Redesigning a minibinder against a Croceitalea pyridoxamine 5'-phosphate oxidase family protein

The target is a pyridoxamine 5'-phosphate oxidase family protein from Croceitalea, possibly a single domain of it: MKQIIFQQLKNELITAGNKKGHPFRFFSLASMDNHNNLQQRTVVLRKVSDELELYFYTDKRSNKVAQLTANQKTSTLFYHPEKLLQLQIQGISSLLRDEKQVQQLWSEIPLNSRKDYATKRSPGSTIANHEEIDYLIEENNFCVIKIVPKVIEYLRLGNPNHVRIKYTKDNNKWKGQFLVP

The starting minibinder is: MENMSAEQKLELLAALYAAENGEDYEKAYAQFKQQVDDLGSDSADGKEFLEMQISQARKRRAKQ

Computed backbone of the complex, before any changes:
């Protein structure tokens, strides 16, 4: 049963990475700031690999990128309100550094949406001439974060029984243990 | 819903959520406003979030 449930949660996450409207598409991401305070915000699940690596896009100048760069540990929370299913995923984050892969992902973003990652030069910056302003519009702060999962806690509320399972990844194998719900 | 502004969508979602859960409208609005701001106030992601949440809320009402 634990292996069947693992395959089901894996399929759920992979589907959510590909399907608009899936409840896991928007998830909560927690990170540690430089004052040892926990910070959290909503982000968009963009892709899930066969190894359950989670991908989201963000602005490289954001507080979350600075925080995850300083401390790679992260916790994420996914909730499916119809299935009454919660996944908490603890993992290690990193910036995707493969420039070809990043450019490919960027090229797949609709042109109208790319402005979300574009910025004007910071206040006080000098420019050589006015024609360089057009290049600043195309300069983007697009950043891809990958999360490698280490622990997945599965909780599904049911009638008559709730199911709670902690999955830990060791040597590329996931092992599950039933917990008290 | 395609003809609604992001602010109109946010107001609709907050009203639906408050009615469904017996919550104060201003609290619901503030919670969803924060999530939209996390995603980017005028971003494509923020609009998608609002549309998905409204669609899900309407589905729940239709099942009653």
């Amino acid at each position: 049963m634990k292996q069947i449930i693992f395959q089901q949660l894996k399929n759920e996450l992979i589907t959510a990475g590909n399907k608009k409207g899936h409840p896991f598409r928007f998830f909560s991401l927690a990170s540690m700031d430089n004052h040892n305070n926990l910070q959290q915000r909503t982000v968009v699940l963009r892709k899930v690999s066969d190894e359950l690596e989670l991908y989201f896009y963000t602005d490289k100048r954001s507080n979350k990128v600075a925080q995850l760069t300083a401390n790679q540990k992260t916790s994420t929370l996914f909730y499916h309100p119809e299935k009454l299913l919660q996944l908490q995923i603890q993992g290690i984050s990193s910036l995707l550094r493969d420039e070809k892969q990043v450019q490919q992902l960027w090229s797949e973003i609709p042109l109208n949406s790319r402005k979300d990652y574009a910025t004007k030069r910071s206040p006080g910056s000098t420019i050589a001439n006015h024609e360089e302003i057009d290049y600043l519009i195309e300069e983007n702060n697009f950043c891809v974060i990958k999360i490698v999962p280490k622990v997945i806690e599965y909780l599904r509320l049911g009638n008559p029984n709730h199911v709670r399972i902690k999955y830990t990844k060791d040597n590329n194998k996931w092992k599950g243990q039933f917990l008290v719900p | 819903m395609e003809n609604m502004s992001a602010e109109q969508k946010l107001e609709l979602l907050a009203a639906l959520y408050a009615a469904e859960n017996g919550e104060d409208y201003e609290k619901a609005y503030a919670q969803f406003k924060q999530q939209v701001d996390d995603l980017g106030s005028d971003s494509a992601d923020g609009k998608e979030f609002l549309e998905m949440q409204i669609s899900q809320a309407r589905k729940r009402r239709a099942k009653q």

All structures and binding effects here are computed, not measured, and may be mistaken.

The first design makes two swaps in the binder's third helix, F49E and Q56M. F49 rests against the target's F26, while Q56 only grazes target G21 and P23. Predicted binding is much weaker than for the starting sequence, which remains the incumbent. No reliable pose emerges. Putting a charge against an aromatic ring is the likelier problem, though the swaps are not separated.

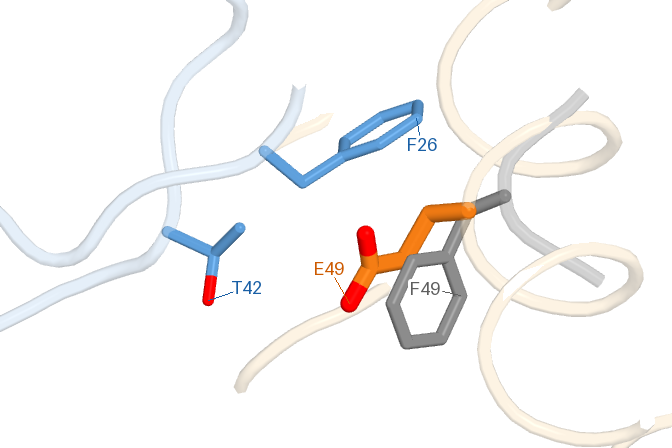
F49E near target F26 and T42, with the old side chain in gray, the new one in orange and target residues in blue. Dashes in these pictures mark polar contacts in a single prediction; the text goes by what most predictions agree on, which may be fewer bonds.

Next come D38N in the second helix and S43H in the following loop. D38 lies against target R41 and hydrogen-bonds to the backbone of target T42, and S43 touches target D116. The pair is computed to be strongly unfavorable, and the binder cannot be placed with confidence. Lost charge at 38, added bulk at 43, or both could be responsible.

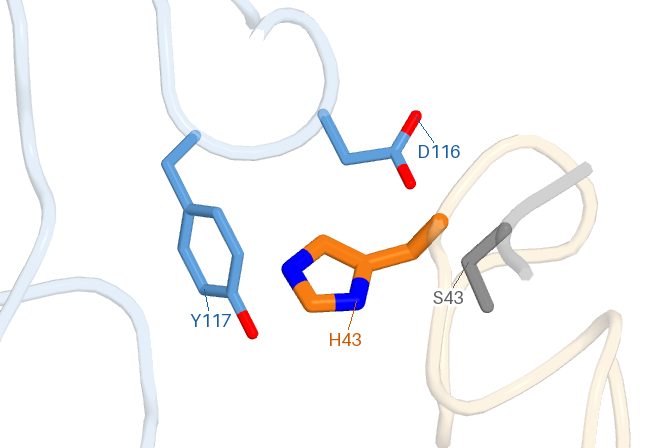
S43H beside target D116 and Y117.

A57T changes a third-helix residue that has no persistent contact with the target. Predicted binding is essentially unchanged, and the incumbent stays. The threonine also makes no lasting contact, which probably explains the indifference, although binder D38 now leans on target T42.

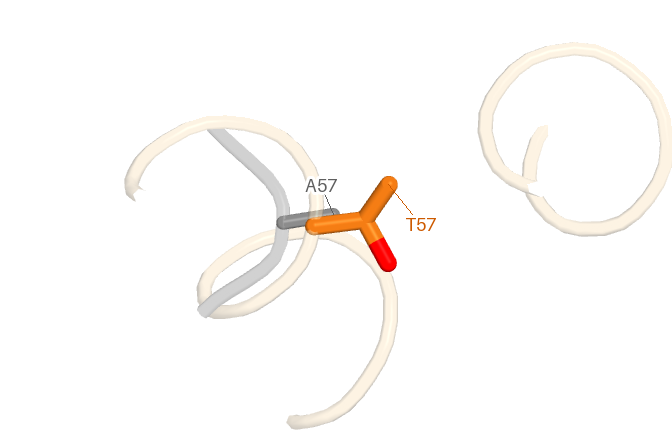
A57T, with no target residue close enough to show.

D38N is then tried alone, at the aspartate that meets target R41 and T42. This design is expected to be a weaker binder and is dropped. The asparagine holds neither contact, and binder L39 loses touch with target V43. A carboxylate plausibly suits the nearby arginine and accepts the backbone hydrogen bond better than a neutral amide does. The loss is smaller than with the earlier pair, suggesting that S43H carried its own cost.

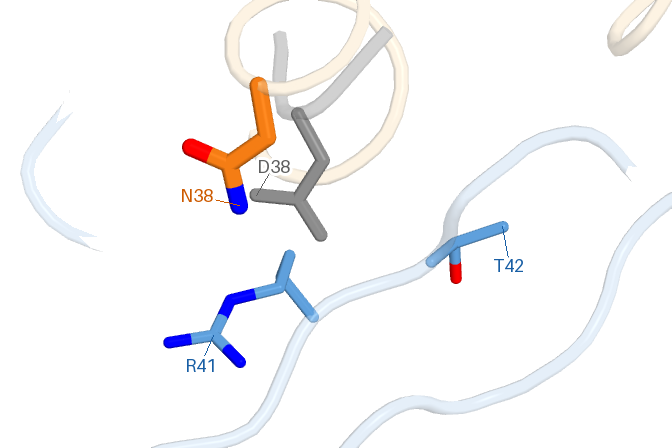
D38N beside target R41 and T42.

At the start of the third helix, A44E replaces an alanine that touches target S113 and hydrogen-bonds through its backbone to target D116. The swap leaves predicted binding about where it was and is not adopted. The glutamate preserves both interactions and also reaches target N112. A backbone hydrogen bond can survive a change of side chain, and the added contact seems to be worth little.

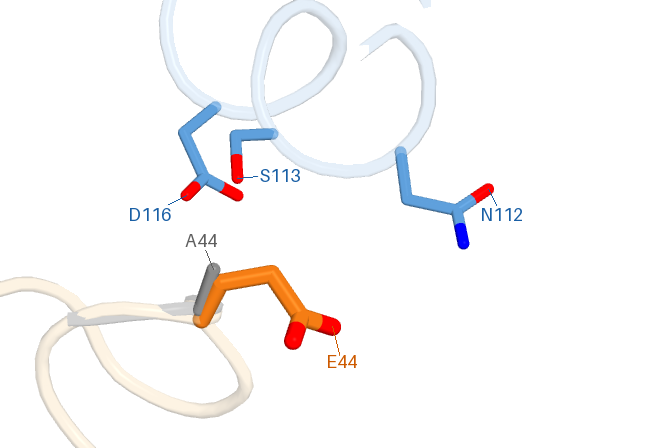
A44E with target N112, S113 and D116.

E48Q and M52K sit a turn apart on the third helix. E48 lies against target K20, R25 and F26 and forms a salt bridge with R25, while M52 covers target G21 and F26. Together they are predicted to diminish binding sharply, and no dependable pose is found. Both make the binder more positive beside a lysine and an arginine, so repulsion is a reasonable guess, as is the loss of nonpolar cover for F26.

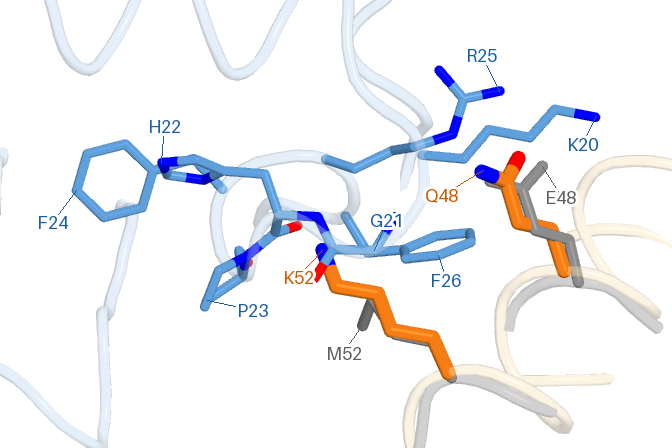
E48Q and M52K laid onto the earlier design's pose, near target K20, G21, R25 and F26.

S43D returns to the loop serine that touches target D116. Predicted binding is greatly reduced. The aspartate finds no steady partner, and the interface shifts: binder D38 and A44 lose their hydrogen bonds to the target, and M52 leaves target G21. Binder E48 gains a hydrogen bond to the G21 backbone and Q56 reaches target P81, without making up the difference. Repulsion between the new aspartate and D116 may be what unsettles the loop.

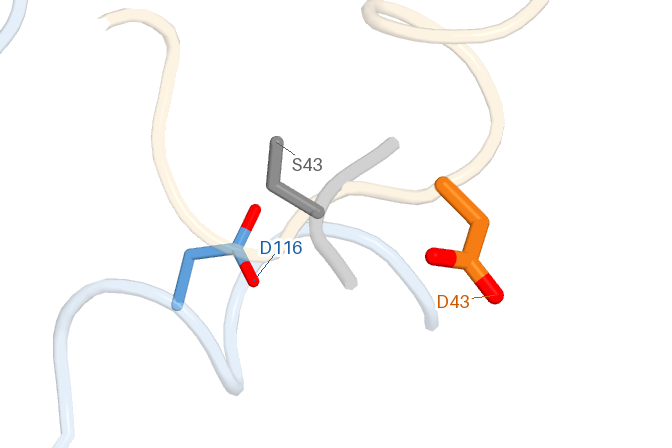
S43D beside target D116.

The next design combines L39Q and M52V. L39, on the second helix, nestles against target F26, T42 and V43, and M52 meets F26 and G21 from the third. The result is expected to be a far weaker binder, with no trustworthy pose. One swap makes a nonpolar contact polar, and the other brings in a shorter, branched residue less suited to a helix. Either could loosen the packing around F26.

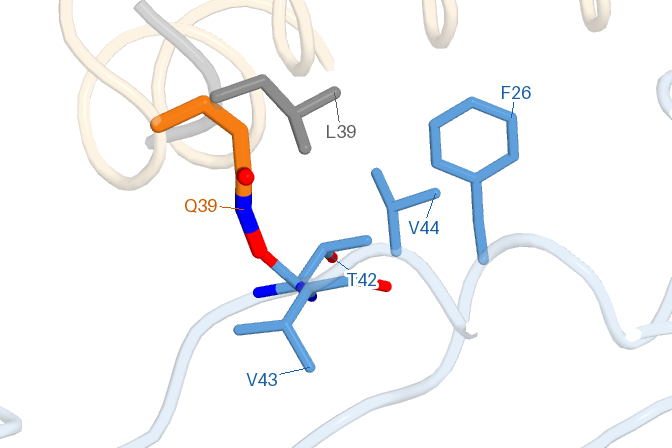
L39Q with target F26, T42, V43 and V44.

Q35F puts an aromatic ring in place of the second-helix glutamine that hydrogen-bonds to target T42. It is computed to be highly unfavorable, so the starting sequence is still the incumbent. The phenylalanine only brushes T42. The hydrogen bond is gone, but the cost could just as well come from a large ring with nowhere to settle.

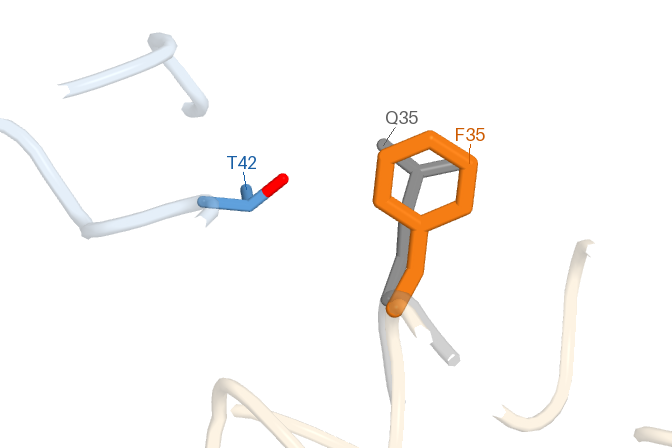
Q35F beside target T42.

Q53F and Q56L replace two glutamines on the third helix. Q53 has no lasting target contact, and Q56 just skims target G21 and P23. Predicted binding is improved, and this design becomes the incumbent. L56 now sits against P23, and F53 lightly touches target P23 and F26. Binder M52 also picks up target H22, and D38 packs against target T42. Proline and phenylalanine offer nonpolar surface that these side chains probably cover better than glutamine, though the credit belongs to the pair.

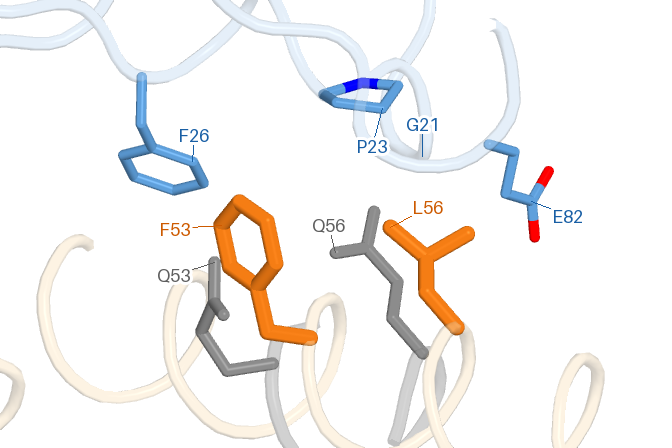
Q53F and Q56L with target G21, P23, F26 and E82.

On that background, Q35P changes the glutamine that both touches and hydrogen-bonds to target T42. Predicted binding is about the same, and the glutamine is retained. Proline stays against T42 without the hydrogen bond. That bond therefore looks dispensable here, and the earlier loss with phenylalanine more likely reflects size or shape.

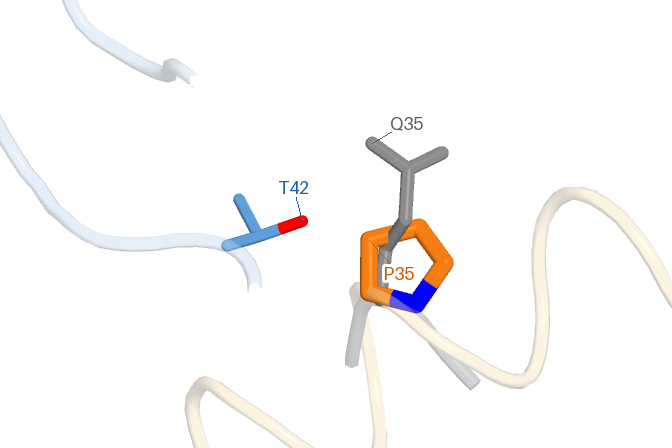
Q35P beside target T42.

D45M and E48D alter the third helix's salt bridges to the target. D45 pairs with target R46, touches V44 and sits close to the like-charged D116, while E48 pairs with target R25 and lies along K20 and F26. Predicted binding is far weaker. M45 keeps only the V44 contact, and the shorter D48 turns to K20, giving up R25 and F26. Binder L56 and K59 gain contact with target E82. Losing both arginine partners apparently outweighs any relief of repulsion from D116, though the share of each swap is unknown.

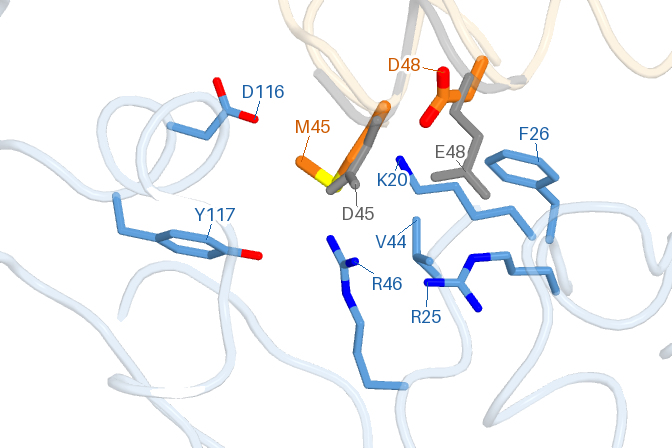
D45M and E48D with target K20, R25, F26, V44, R46 and D116.

F49L and F53T exchange two aromatic rings on the same helix for smaller side chains. F49 packs against target F26, and F53 makes glancing contact with target P23 and F26. The combination is predicted to diminish binding substantially. L49 still reaches F26, but T53 makes no steady contact, and binder M52 lets go of target H22. Simply touching F26 may not be enough, since the larger rings probably fill the space around it better.

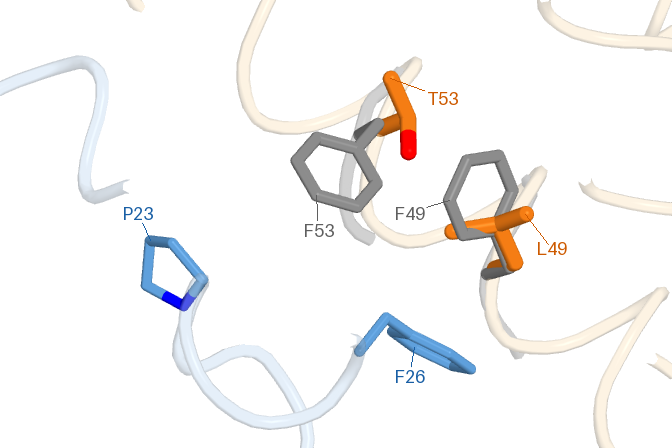
F49L and F53T near target P23 and F26.

M52L changes the methionine that, in the incumbent, spreads across target G21, H22, P23 and F26. This swap is computed to be favorable and is carried forward alongside Q53F and Q56L. The leucine confines itself to G21 and F26, while binder F53 now packs properly against P23. A more compact, less flexible side chain may leave the neighboring ring room to settle, so a residue can help while touching less of the target itself.

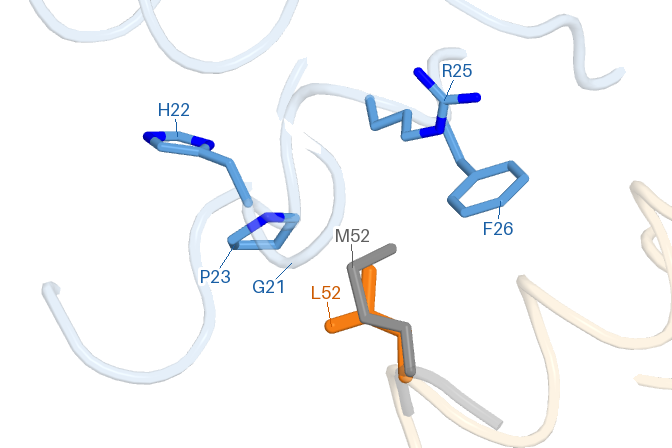
M52L with target G21, H22, P23, R25 and F26.

A44L and R60Y lie toward opposite ends of the third helix. A44 by now only grazes target S113 and D116, and R60 rests against target E82. Predicted binding is severely reduced, with no convincing pose, and the incumbent holds. Tyrosine removes a positive charge beside a glutamate, and leucine brings nonpolar bulk to a polar spot. Either might matter, although the earlier tolerance of glutamate at 44 argues against size alone.

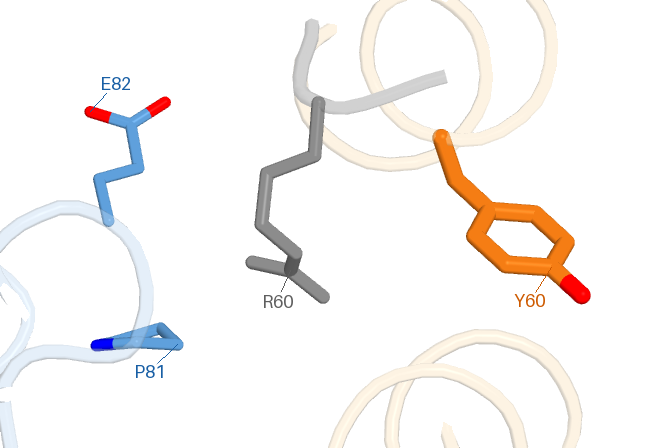
R60Y laid onto the earlier design's pose, near target P81 and E82.

L56N puts a small polar side chain in place of the leucine lying against target P23 and E82. The design is expected to be a much weaker binder and is set aside. The asparagine makes no persistent contact, binder F53 slips off P23, and R60 leaves E82. At the other end of the helix, A44 regains target S113 and its backbone hydrogen bond to D116. The leucine seems to hold this end of the helix against the target, helping its neighbors stay in contact.

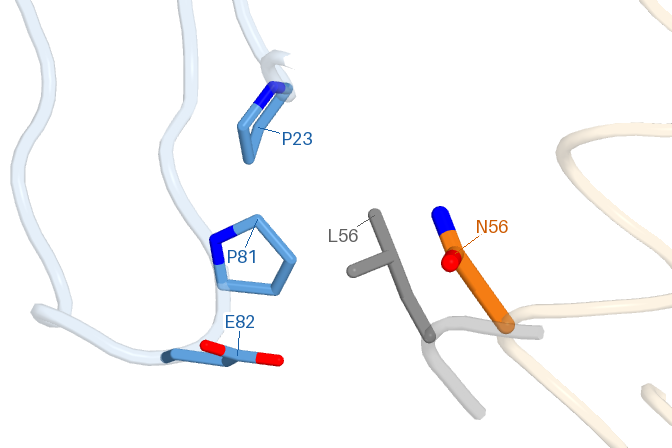
L56N near target P23, P81 and E82.

The best design overall carries M52L, Q53F and Q56L. It has a confidently modelled interface and much stronger predicted binding than the start. Its sequence is: MENMSAEQKLELLAALYAAENGEDYEKAYAQFKQQVDDLGSDSADGKEFLELFISLARKRRAKQ

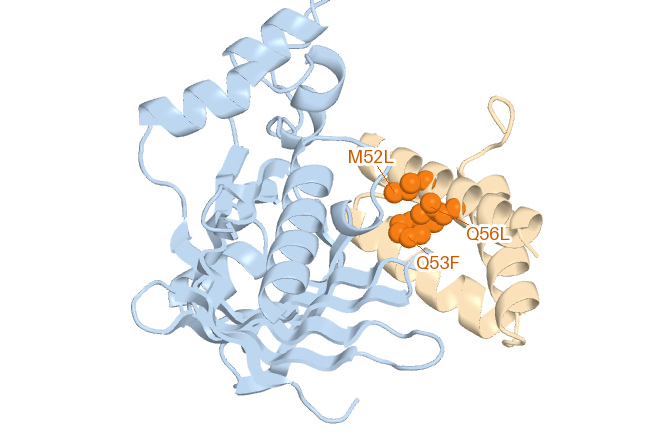
The final complex, with the target in pale blue, the binder in pale orange and the side chains changed from the start as orange spheres.

For this target, the predictions favor a continuous nonpolar surface over its F26 and P23. Binder L39, F49 and L52 gather around F26, F53 spans P23, F26 and P81, and L56 covers P23. Leucine is preferred to methionine at 52 and to asparagine at 56. The preferences for leucine at 39 and aromatic rings at 49 and 53 rest on paired swaps and are less certain.

Around that core, the predictions favor complementary charges: binder D38 by target R41 and the T42 backbone, D45 against R46, E48 reaching R25, and R60 beside E82. Only D38 was tested alone. Binder positions 35, 44 and 57 tolerate some change. The models argue against a bulky ring at 35, an acid at 43 near target D116, neutralizing D38, and polar or charged side chains in the nonpolar core.